The target was a transposase, with this sequence: MHWQHKIRFLIGQPVGISLSNGQGTSGILCGVAEGKLLVLEYLYQSQFALKQYDFHMIQDVNGFPSCHNPQPLY

The starting antibody Fv, numbered sequentially along each chain, was: VH: QVQLVQSGAEVKKPGASVKVSCKAFGYTSSIYAIHWVRQAPGQGLEWVGWIIYNFGITNYAQKFQGRVTMTRDTSISTAYMELSRLRSDDTAVYYCARSELSGSKETIWGQGTMVTVSS VL: DIQMTQSPSSVSASVGDRVTIACRASESVSSHVNWYQQRPGKAPQLLIYAASNLASGVPSRFSGSGSGTDFTLTINSLQPEDFATYYCQQSFYGPLTFGGGTKLEIK

Predicted structure:
């Protein structure tokens, strides 16, 4: 629901996706079609896959934070 | 309805570069990729790479990494493939093909561009 | 890269015959296999997508089946226009890959 308002700012960008089943994925958000997110995922050894995720499977979609002025990890 | 028209045949020397164009006619609002596929004389089809047209995102077959660049110009509905450091075994017909990312119901092919590399 | 092994490499057949062409993937590609027809001197044309769905305008004498690693294109009652070269292609993982092709010739 609220994640759907973020989508237009994330089209063409790297995203993390949390799924309602507790699993997650990441990739480039290529767009939206027929109630699905189109996500280009990069795999091992230069393999890639174009995945489709139904909206009902999605818990949240997030961009990645900037690395500028990182905080100490410890 | 949607039609892809490619640039004309090219004859090149080894070591040169070639840039093939693929112009789309017909409007679409869908998210699609332009694939480049080549076919050496008497041989099968070989995928060179693709460009996700809407965003300019590219992926290349490992064999062509470092020698191929795929681009597009959205203002004229045209995709390009440039192959550098040509050698005789790059002699082939180069096809562009369009597919929608949301589904594979149709794939539309250009007419092909013969690229001949001869010493 | 996923290898697509296509067999036979050529087949001779008569008009009216049934022809079956096989394609095997080196690892599972689910149902993400397309079949293309290429007539001499022409660009390829999509016949089958997602293993078993006919592309628009393709005659019903063409059919596709399979999932996982083993896929089949069947042509029932061959017509003169069906003498061409046929390619399978997986689209499950990039880089996308084609089979070596099957040339269908008039006996």
């Amino acid at each position: 629901m609220h994640w759907q308002h973020k989508i237009r700012f994330l089209i063409g960008q790297p995203v993390g996706i949390s799924l309602s089943n507790g699993q997650g994925t990441s990739g480039i958000l290529c767009g939206v079609a027929e109630g699905k997110l189109l996500v280009l995922e990069y795999l091992y050894q230069s393999q890639f896959a174009l995945k489709q995720y139904d909206f009902h499977m999605i818990q949240d979609v997030n961009g990645f934070p900037s690395c500028h002025n990182p905080q100490p990890l410890y | 309805q949607v039609q892809l028209v490619q640039s004309g045949a090219e004859v090149k020397k080894p070591g040169a570069s070639v840039k093939v164009s693929c112009k789309a006619f017909g409007y679409t609002s869908s998210i699609y990729a332009i694939h480049w596929v080549r076919q050496a004389p008497g041989q099968g089809l070989e995928w060179v790479g693709w460009i996700i047209y809407n965003f300019g995102i590219t992926n290349y077959a490992q064999k062509f990494q470092g020698r191929v660049t795929m681009t597009r110009d959205t203002s004229i509905s045209t995709a390009y493939m440039e192959l550098s450091r040509l050698r005789s075994d790059d002699t082939a017909v180069y096809y562009c093909a369009r597919s929608e990312l949301s589904g594979s119901k149709e794939t539309i092919w250009g007419q092909g561009t013969m690229v001949t590399v001869s010493s | 890269d996923i290898q697509m092994t296509q067999s036979p490499s050529s087949v001779s057949a008569s008009v009216g015959d049934r022809v079956t062409i096989a394609c095997r993937a080196s690892e599972s590609v689910s149902s993400h296999v397309n079949w293309y027809q290429q007539r001499p001197g022409k660009a390829p044309q999509l016949l089958i997508y997602a293993a078993s769905n006919l592309a628009s305008g393709v005659p019903s004498r063409f059919s596709g089946s399979g999932s996982g690693t083993d896929f089949t294109l069947t042509i029932n009652s061959l017509q003169p226009e069906d003498f061409a070269t046929y390619y399978c292609q997986q689209s499950f993982y990039g880089p996308l890959t084609f089979g070596g092709g099957t040339k269908l010739e008039i006996k």

All structures and binding effects described here were computed, and none is an experimental measurement.

Per the model, binding moved downward from the starting design after VH L101V, in CDR-H3. Leu101 had rested against target Cys30 and Leu50, both in strands, whereas the valine variant could not be placed reliably. Valine is shorter and branches next to the backbone, so it may have lacked the reach for this nonpolar patch. The start remained the working design.

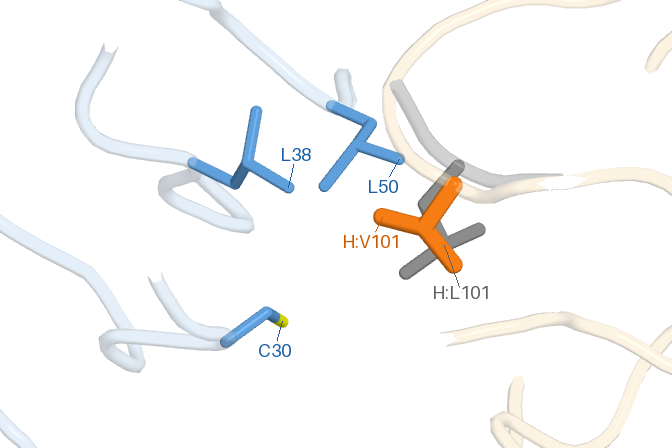
VH L101V is shown with the old side chain in gray, the new one in orange, and target Cys30, Leu38 and Leu50 in blue. Throughout, dashed lines are the polar contacts of just the one model drawn; some don't hold up in repeat predictions, and the text doesn't count them.

VH T58N, when placed in CDR-H2 of the working design, left predicted binding about where it was. Thr58 had only grazed target Tyr42, and asparagine made no consistent contact. Trading one small polar residue for another at the edge of the interface apparently mattered little, and threonine was kept.

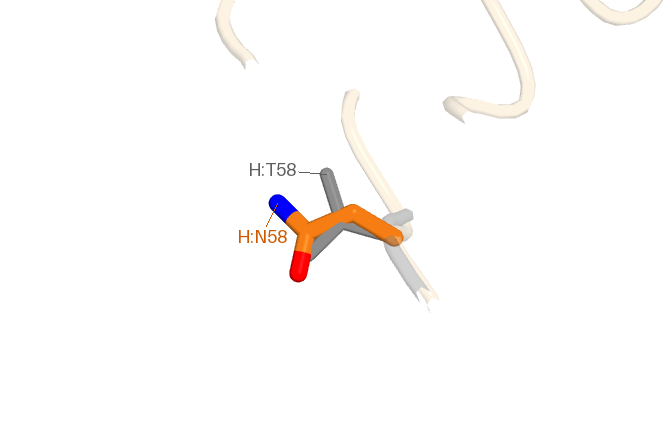
VH T58N is shown with no target residue near enough to be drawn.

Checked in silico, VH S102R in CDR-H3 looked like a large downgrade. Ser102 had made a backbone hydrogen bond with target Gln52; with arginine, the model found no dependable binding geometry. A long, charged side chain may have been hard to fit where the loop ran so close to a target strand. Serine stayed.

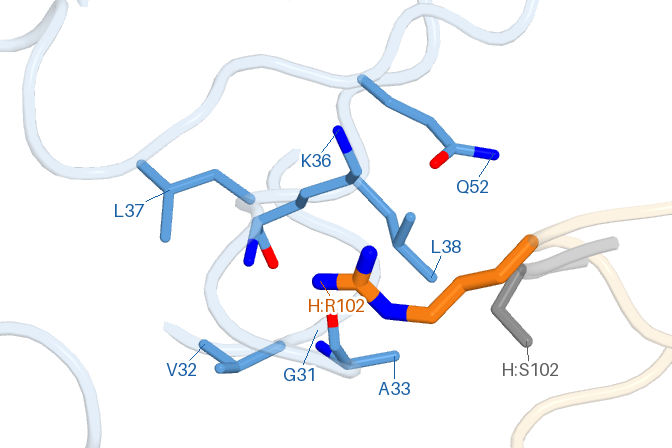
VH S102R is overlaid on the earlier pose, near target residues including Ala33, Lys36, Leu38 and Gln52.

With VL G94A, in CDR-L3, modelled binding deteriorated sharply versus the working design. Gly94 had formed a backbone-to-backbone hydrogen bond with target Phe48, a strand residue, and the alanine variant had no well-defined placement. Alanine adds only a methyl group, which suggested either very little room or a backbone conformation that glycine adopts most easily. The change was dropped.

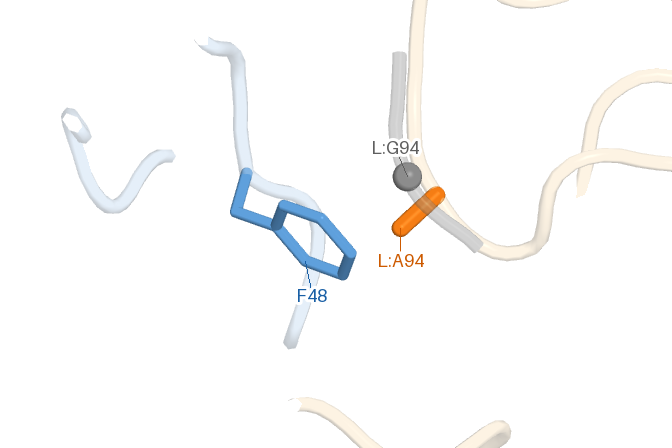
VL G94A is superimposed on the earlier pose beside target Phe48.

After VL G94F, computed binding moved far below that of the working design. The complex became too uncertain to show whether glycine's hydrogen bond to target Phe48 survived. An aromatic ring could in principle stack with that phenylalanine, but nothing indicated such a gain, and glycine was retained.

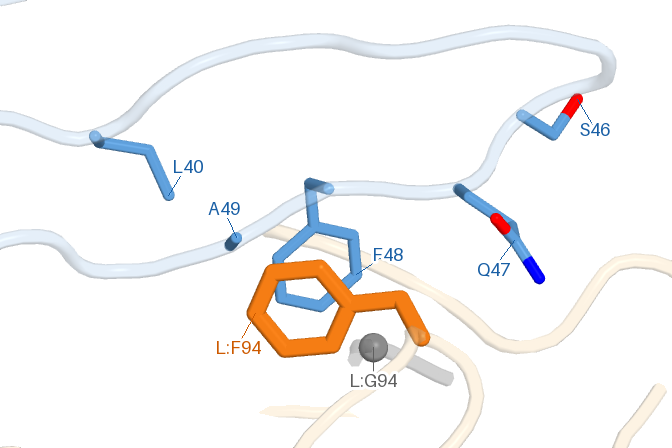
VL G94F is laid onto the earlier pose with target Leu40, Ser46, Gln47, Phe48 and Ala49.

Putting VL G94M into the working design shifted predicted binding very unfavorably. Where glycine had paired with the backbone of target Phe48, methionine yielded no trustworthy arrangement. Its unbranched chain can bend around obstacles, so side-chain flexibility seemed no substitute for glycine's small size or backbone freedom. The variant was set aside.

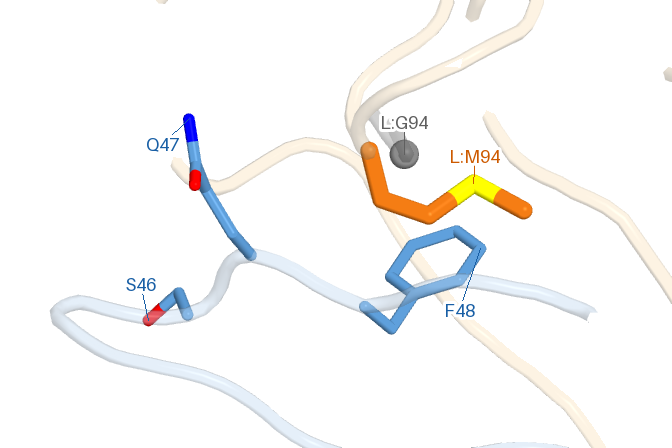
VL G94M appears on the earlier pose next to target Ser46, Gln47 and Phe48.

In silico, VL Y93L in CDR-L3 looked like an upgrade. Tyr93 had lain against target Leu43 and Ala49, while leucine settled against target Gln47. A smaller aliphatic side chain may have fitted this strand surface more comfortably than a rigid phenol ring, although the shift in contacts did not by itself explain the gain. The change entered the working design.

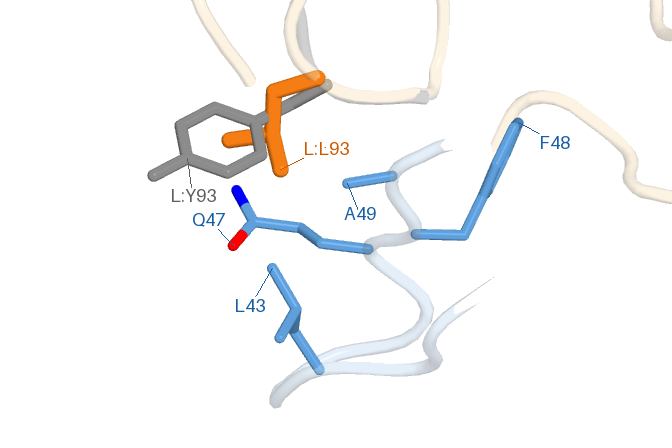
VL Y93L is shown with target Leu43, Gln47, Phe48 and Ala49.

With VL G94I, predicted binding deteriorated greatly versus the updated working design. Gly94 had kept its backbone bond to target Phe48 alongside the new VL Leu93, but the isoleucine variant could not be positioned with confidence. Isoleucine is bulky and restricts backbone angles, and either property could have disturbed that pairing. It was not adopted.

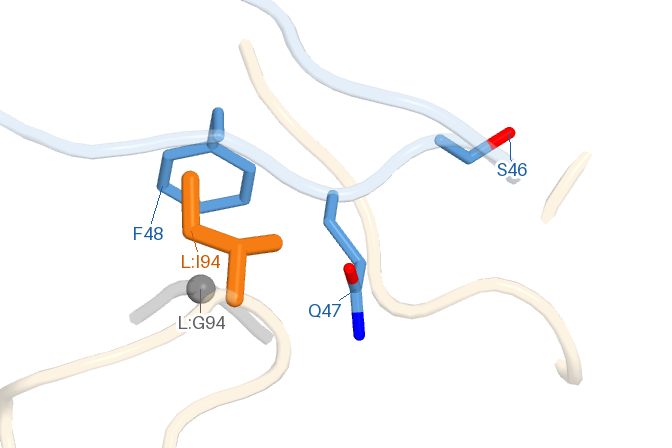
VL G94I is overlaid on the earlier pose beside target Ser46, Gln47 and Phe48.

According to the model, binding moved steeply downward after VL G94N. The geometry that had joined Gly94 to target Phe48 gave way to an unresolved complex. Asparagine is polar and can often stand in for glycine in turns, so the difficulty appeared to extend beyond hydrophobic side chains. Glycine again stayed.

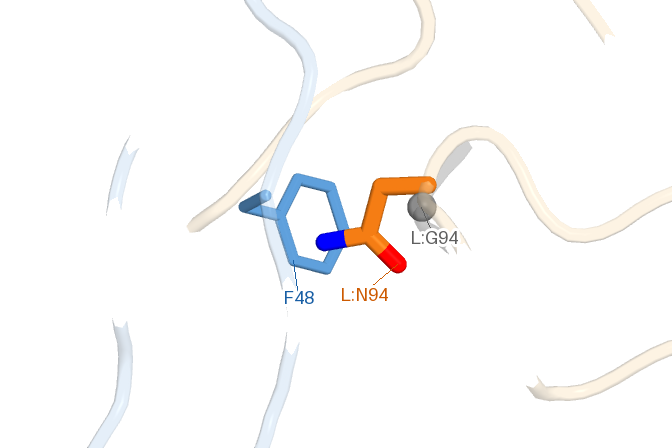
VL G94N is set on the earlier pose with target Phe48.

VL L96Y, when placed in CDR-L3 of the working design, shifted computed binding favorably. Leu96 had made no lasting contact with the target, whereas tyrosine reached target Phe48. That phenylalanine already touched VH Trp47, Trp50 and Asn59, so the longer aromatic side chain probably helped enclose it from the VL side. Tyr96 was carried forward with Leu93.

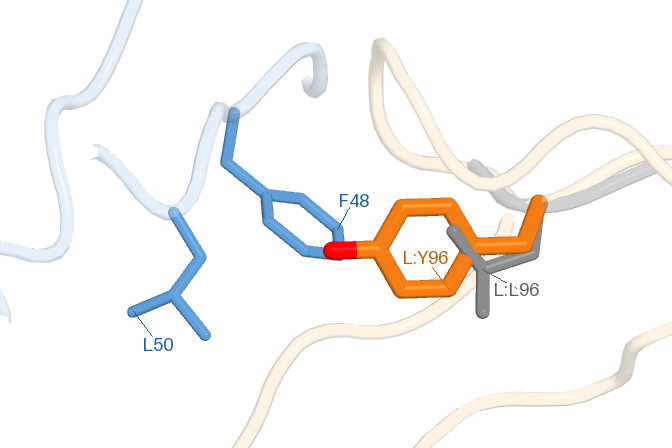
VL L96Y is shown beside target Phe48 and Leu50.

Checked computationally, VL Y96Q looked like a major downgrade. Tyrosine had pressed against target Phe48, and glutamine left the binding mode uncertain. A flexible polar amide was presumably a poor neighbor for the phenyl ring, offering neither the flat aromatic face of tyrosine nor the nonpolar character of the earlier leucine. Tyr96 was kept.

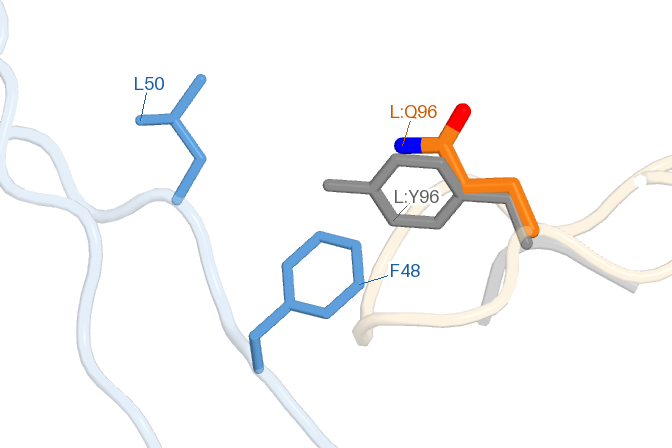
VL Y96Q is superimposed on the earlier pose with target Phe48 and Leu50.

With VL L93V, modelled binding held steady versus the working design. Leu93 by then touched both target Leu43 and Gln47, and valine met the same residues. A hydrogen bond also appeared between VH Gln62 and Ser46 in a target loop, without a net benefit. The position seemed to accept either aliphatic side chain, and leucine remained.

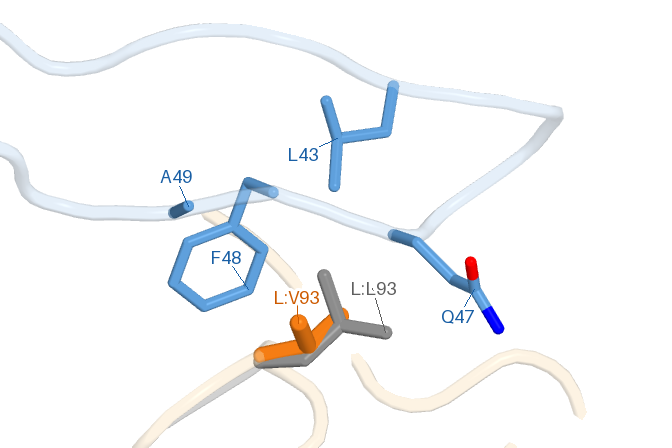
VL L93V is shown among target Leu43, Gln47, Phe48 and Ala49.

After VL G94I, this time with VL Tyr96 present, predicted binding moved far downward. Glycine had still been bonded to the backbone of target Phe48, and isoleucine once more gave no reliable complex. The added packing around Phe48 evidently could not compensate for losing glycine, so the working design was unchanged.

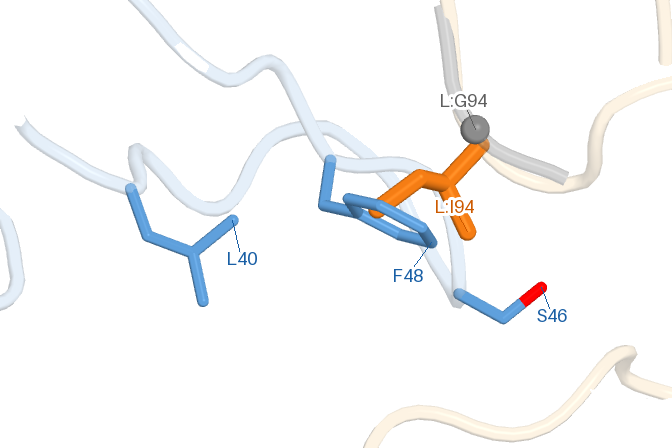
VL G94I is laid onto the earlier pose near target Leu40, Ser46 and Phe48.

Introducing VH W50T into CDR-H2 shifted expected binding very unfavorably. Trp50 had leaned on target Phe48, while the threonine variant had no clear placement. Replacing the broad indole with a short polar side chain probably removed a wall of the aromatic pocket around that residue. The change was discarded.

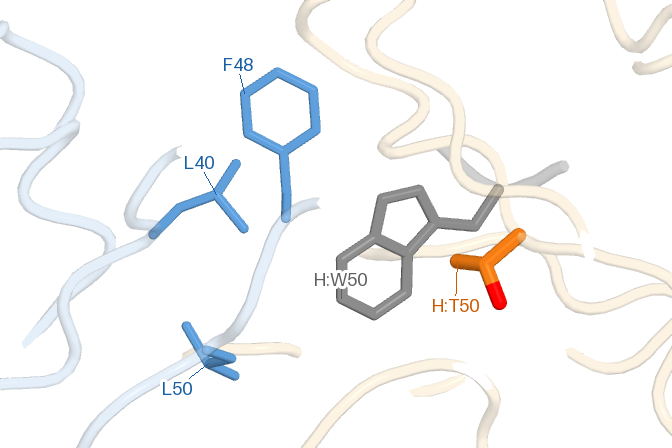
VH W50T is shown with target Leu40, Phe48 and Leu50.

Evaluated in silico, VH W50R looked like a severe downgrade. No dependable arrangement replaced the one in which tryptophan met target Phe48. Arginine is large, but it would have brought a charge to a hydrophobic surface. Together with the threonine result, this suggested that the site needed a broad nonpolar face, and Trp50 stayed.

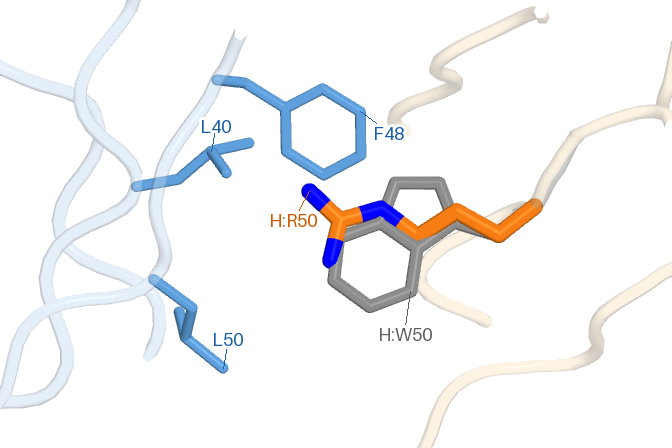
VH W50R is overlaid on the earlier pose beside target Leu40, Phe48 and Leu50.

With VH F55L, in CDR-H2, predicted binding improved over the working design. Phe55 had covered target Ile11, in a loop, along with the strand residues Gly12 and Cys30. Leucine kept Gly12 and Cys30 but gave up Ile11, so the contacts alone did not account for the improvement. A smaller hydrophobic group may simply have sat more easily on this patch. Leu55 was carried forward.

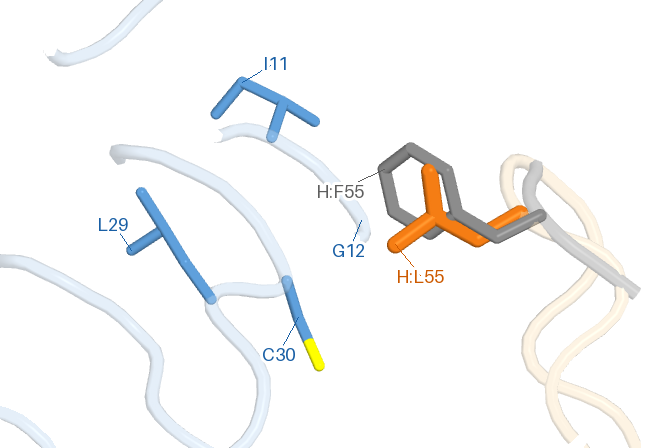
VH F55L is shown with target Ile11, Gly12, Leu29 and Cys30.

Per the model, binding after VH S102L moved downward relative to the working design. Serine's backbone hydrogen bond with target Gln52 was replaced by leucine packing against target Ala33, Leu38 and Gln52, and neighboring VH Leu101 also reached target Leu38. The extra packing apparently did not repay the lost bond. As with arginine, a larger side chain may have displaced the loop, and serine was retained.

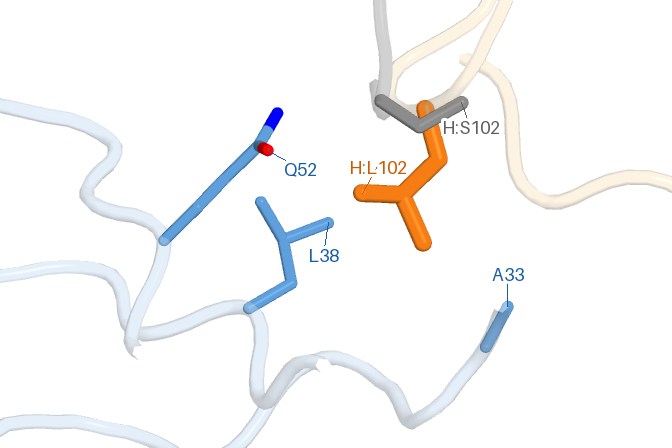
VH S102L is shown beside target Ala33, Leu38 and Gln52.

The best design overall combined VL Y93L, VL L96Y and VH F55L. It was predicted to bind far better than the start, with moderate confidence in the modelled interface.

Its sequence was: VH: QVQLVQSGAEVKKPGASVKVSCKAFGYTSSIYAIHWVRQAPGQGLEWVGWIIYNLGITNYAQKFQGRVTMTRDTSISTAYMELSRLRSDDTAVYYCARSELSGSKETIWGQGTMVTVSS VL: DIQMTQSPSSVSASVGDRVTIACRASESVSSHVNWYQQRPGKAPQLLIYAASNLASGVPSRFSGSGSGTDFTLTINSLQPEDFATYYCQQSFLGPYTFGGGTKLEIK

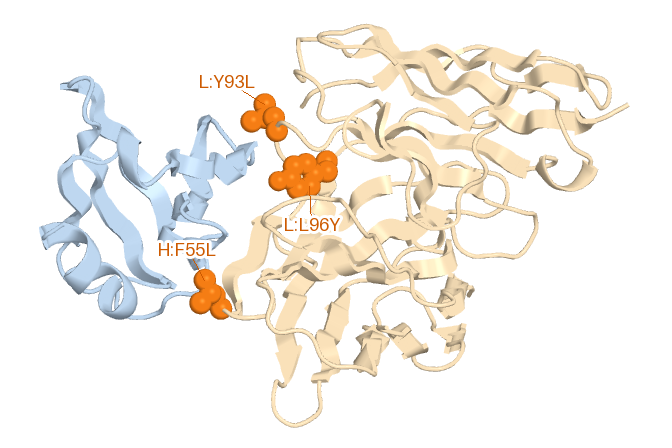
The whole final complex is shown with the target in pale blue, the binder in pale orange, and the side chains that differ from the start as orange spheres.

The predictions favored a binder built around target Phe48, engaging both its ring and its backbone. VH Trp50, VL Tyr96 and the framework residue VH Trp47 gathered around the ring, and aromatic side chains did best at the two of these positions that were varied. VL Gly94 supplied the backbone hydrogen bond and tolerated none of the replacements tried. Nearby, VH Asn59 touched Phe48 and hydrogen-bonded to target Tyr42, while VH Ile31 and Ile57 met target Gly31 and Ile28, respectively. Those positions were never varied, so their preferences remained open.

Around this center, the model preferred medium-sized aliphatic side chains: leucine or valine at VL 93 against target Leu43 and Gln47, leucine at VH 55 against target Gly12 and Cys30, and leucine at VH 101 against target Leu50. At VH 102 it favored the small serine, with its backbone bond to target Gln52. The changes to avoid, on these predictions, were adding a side chain at VL 94, putting polar or charged residues in place of the rings at VH 50 and VL 96, shortening VH 101, and enlarging VH 102, even when the added bulk brought new contacts.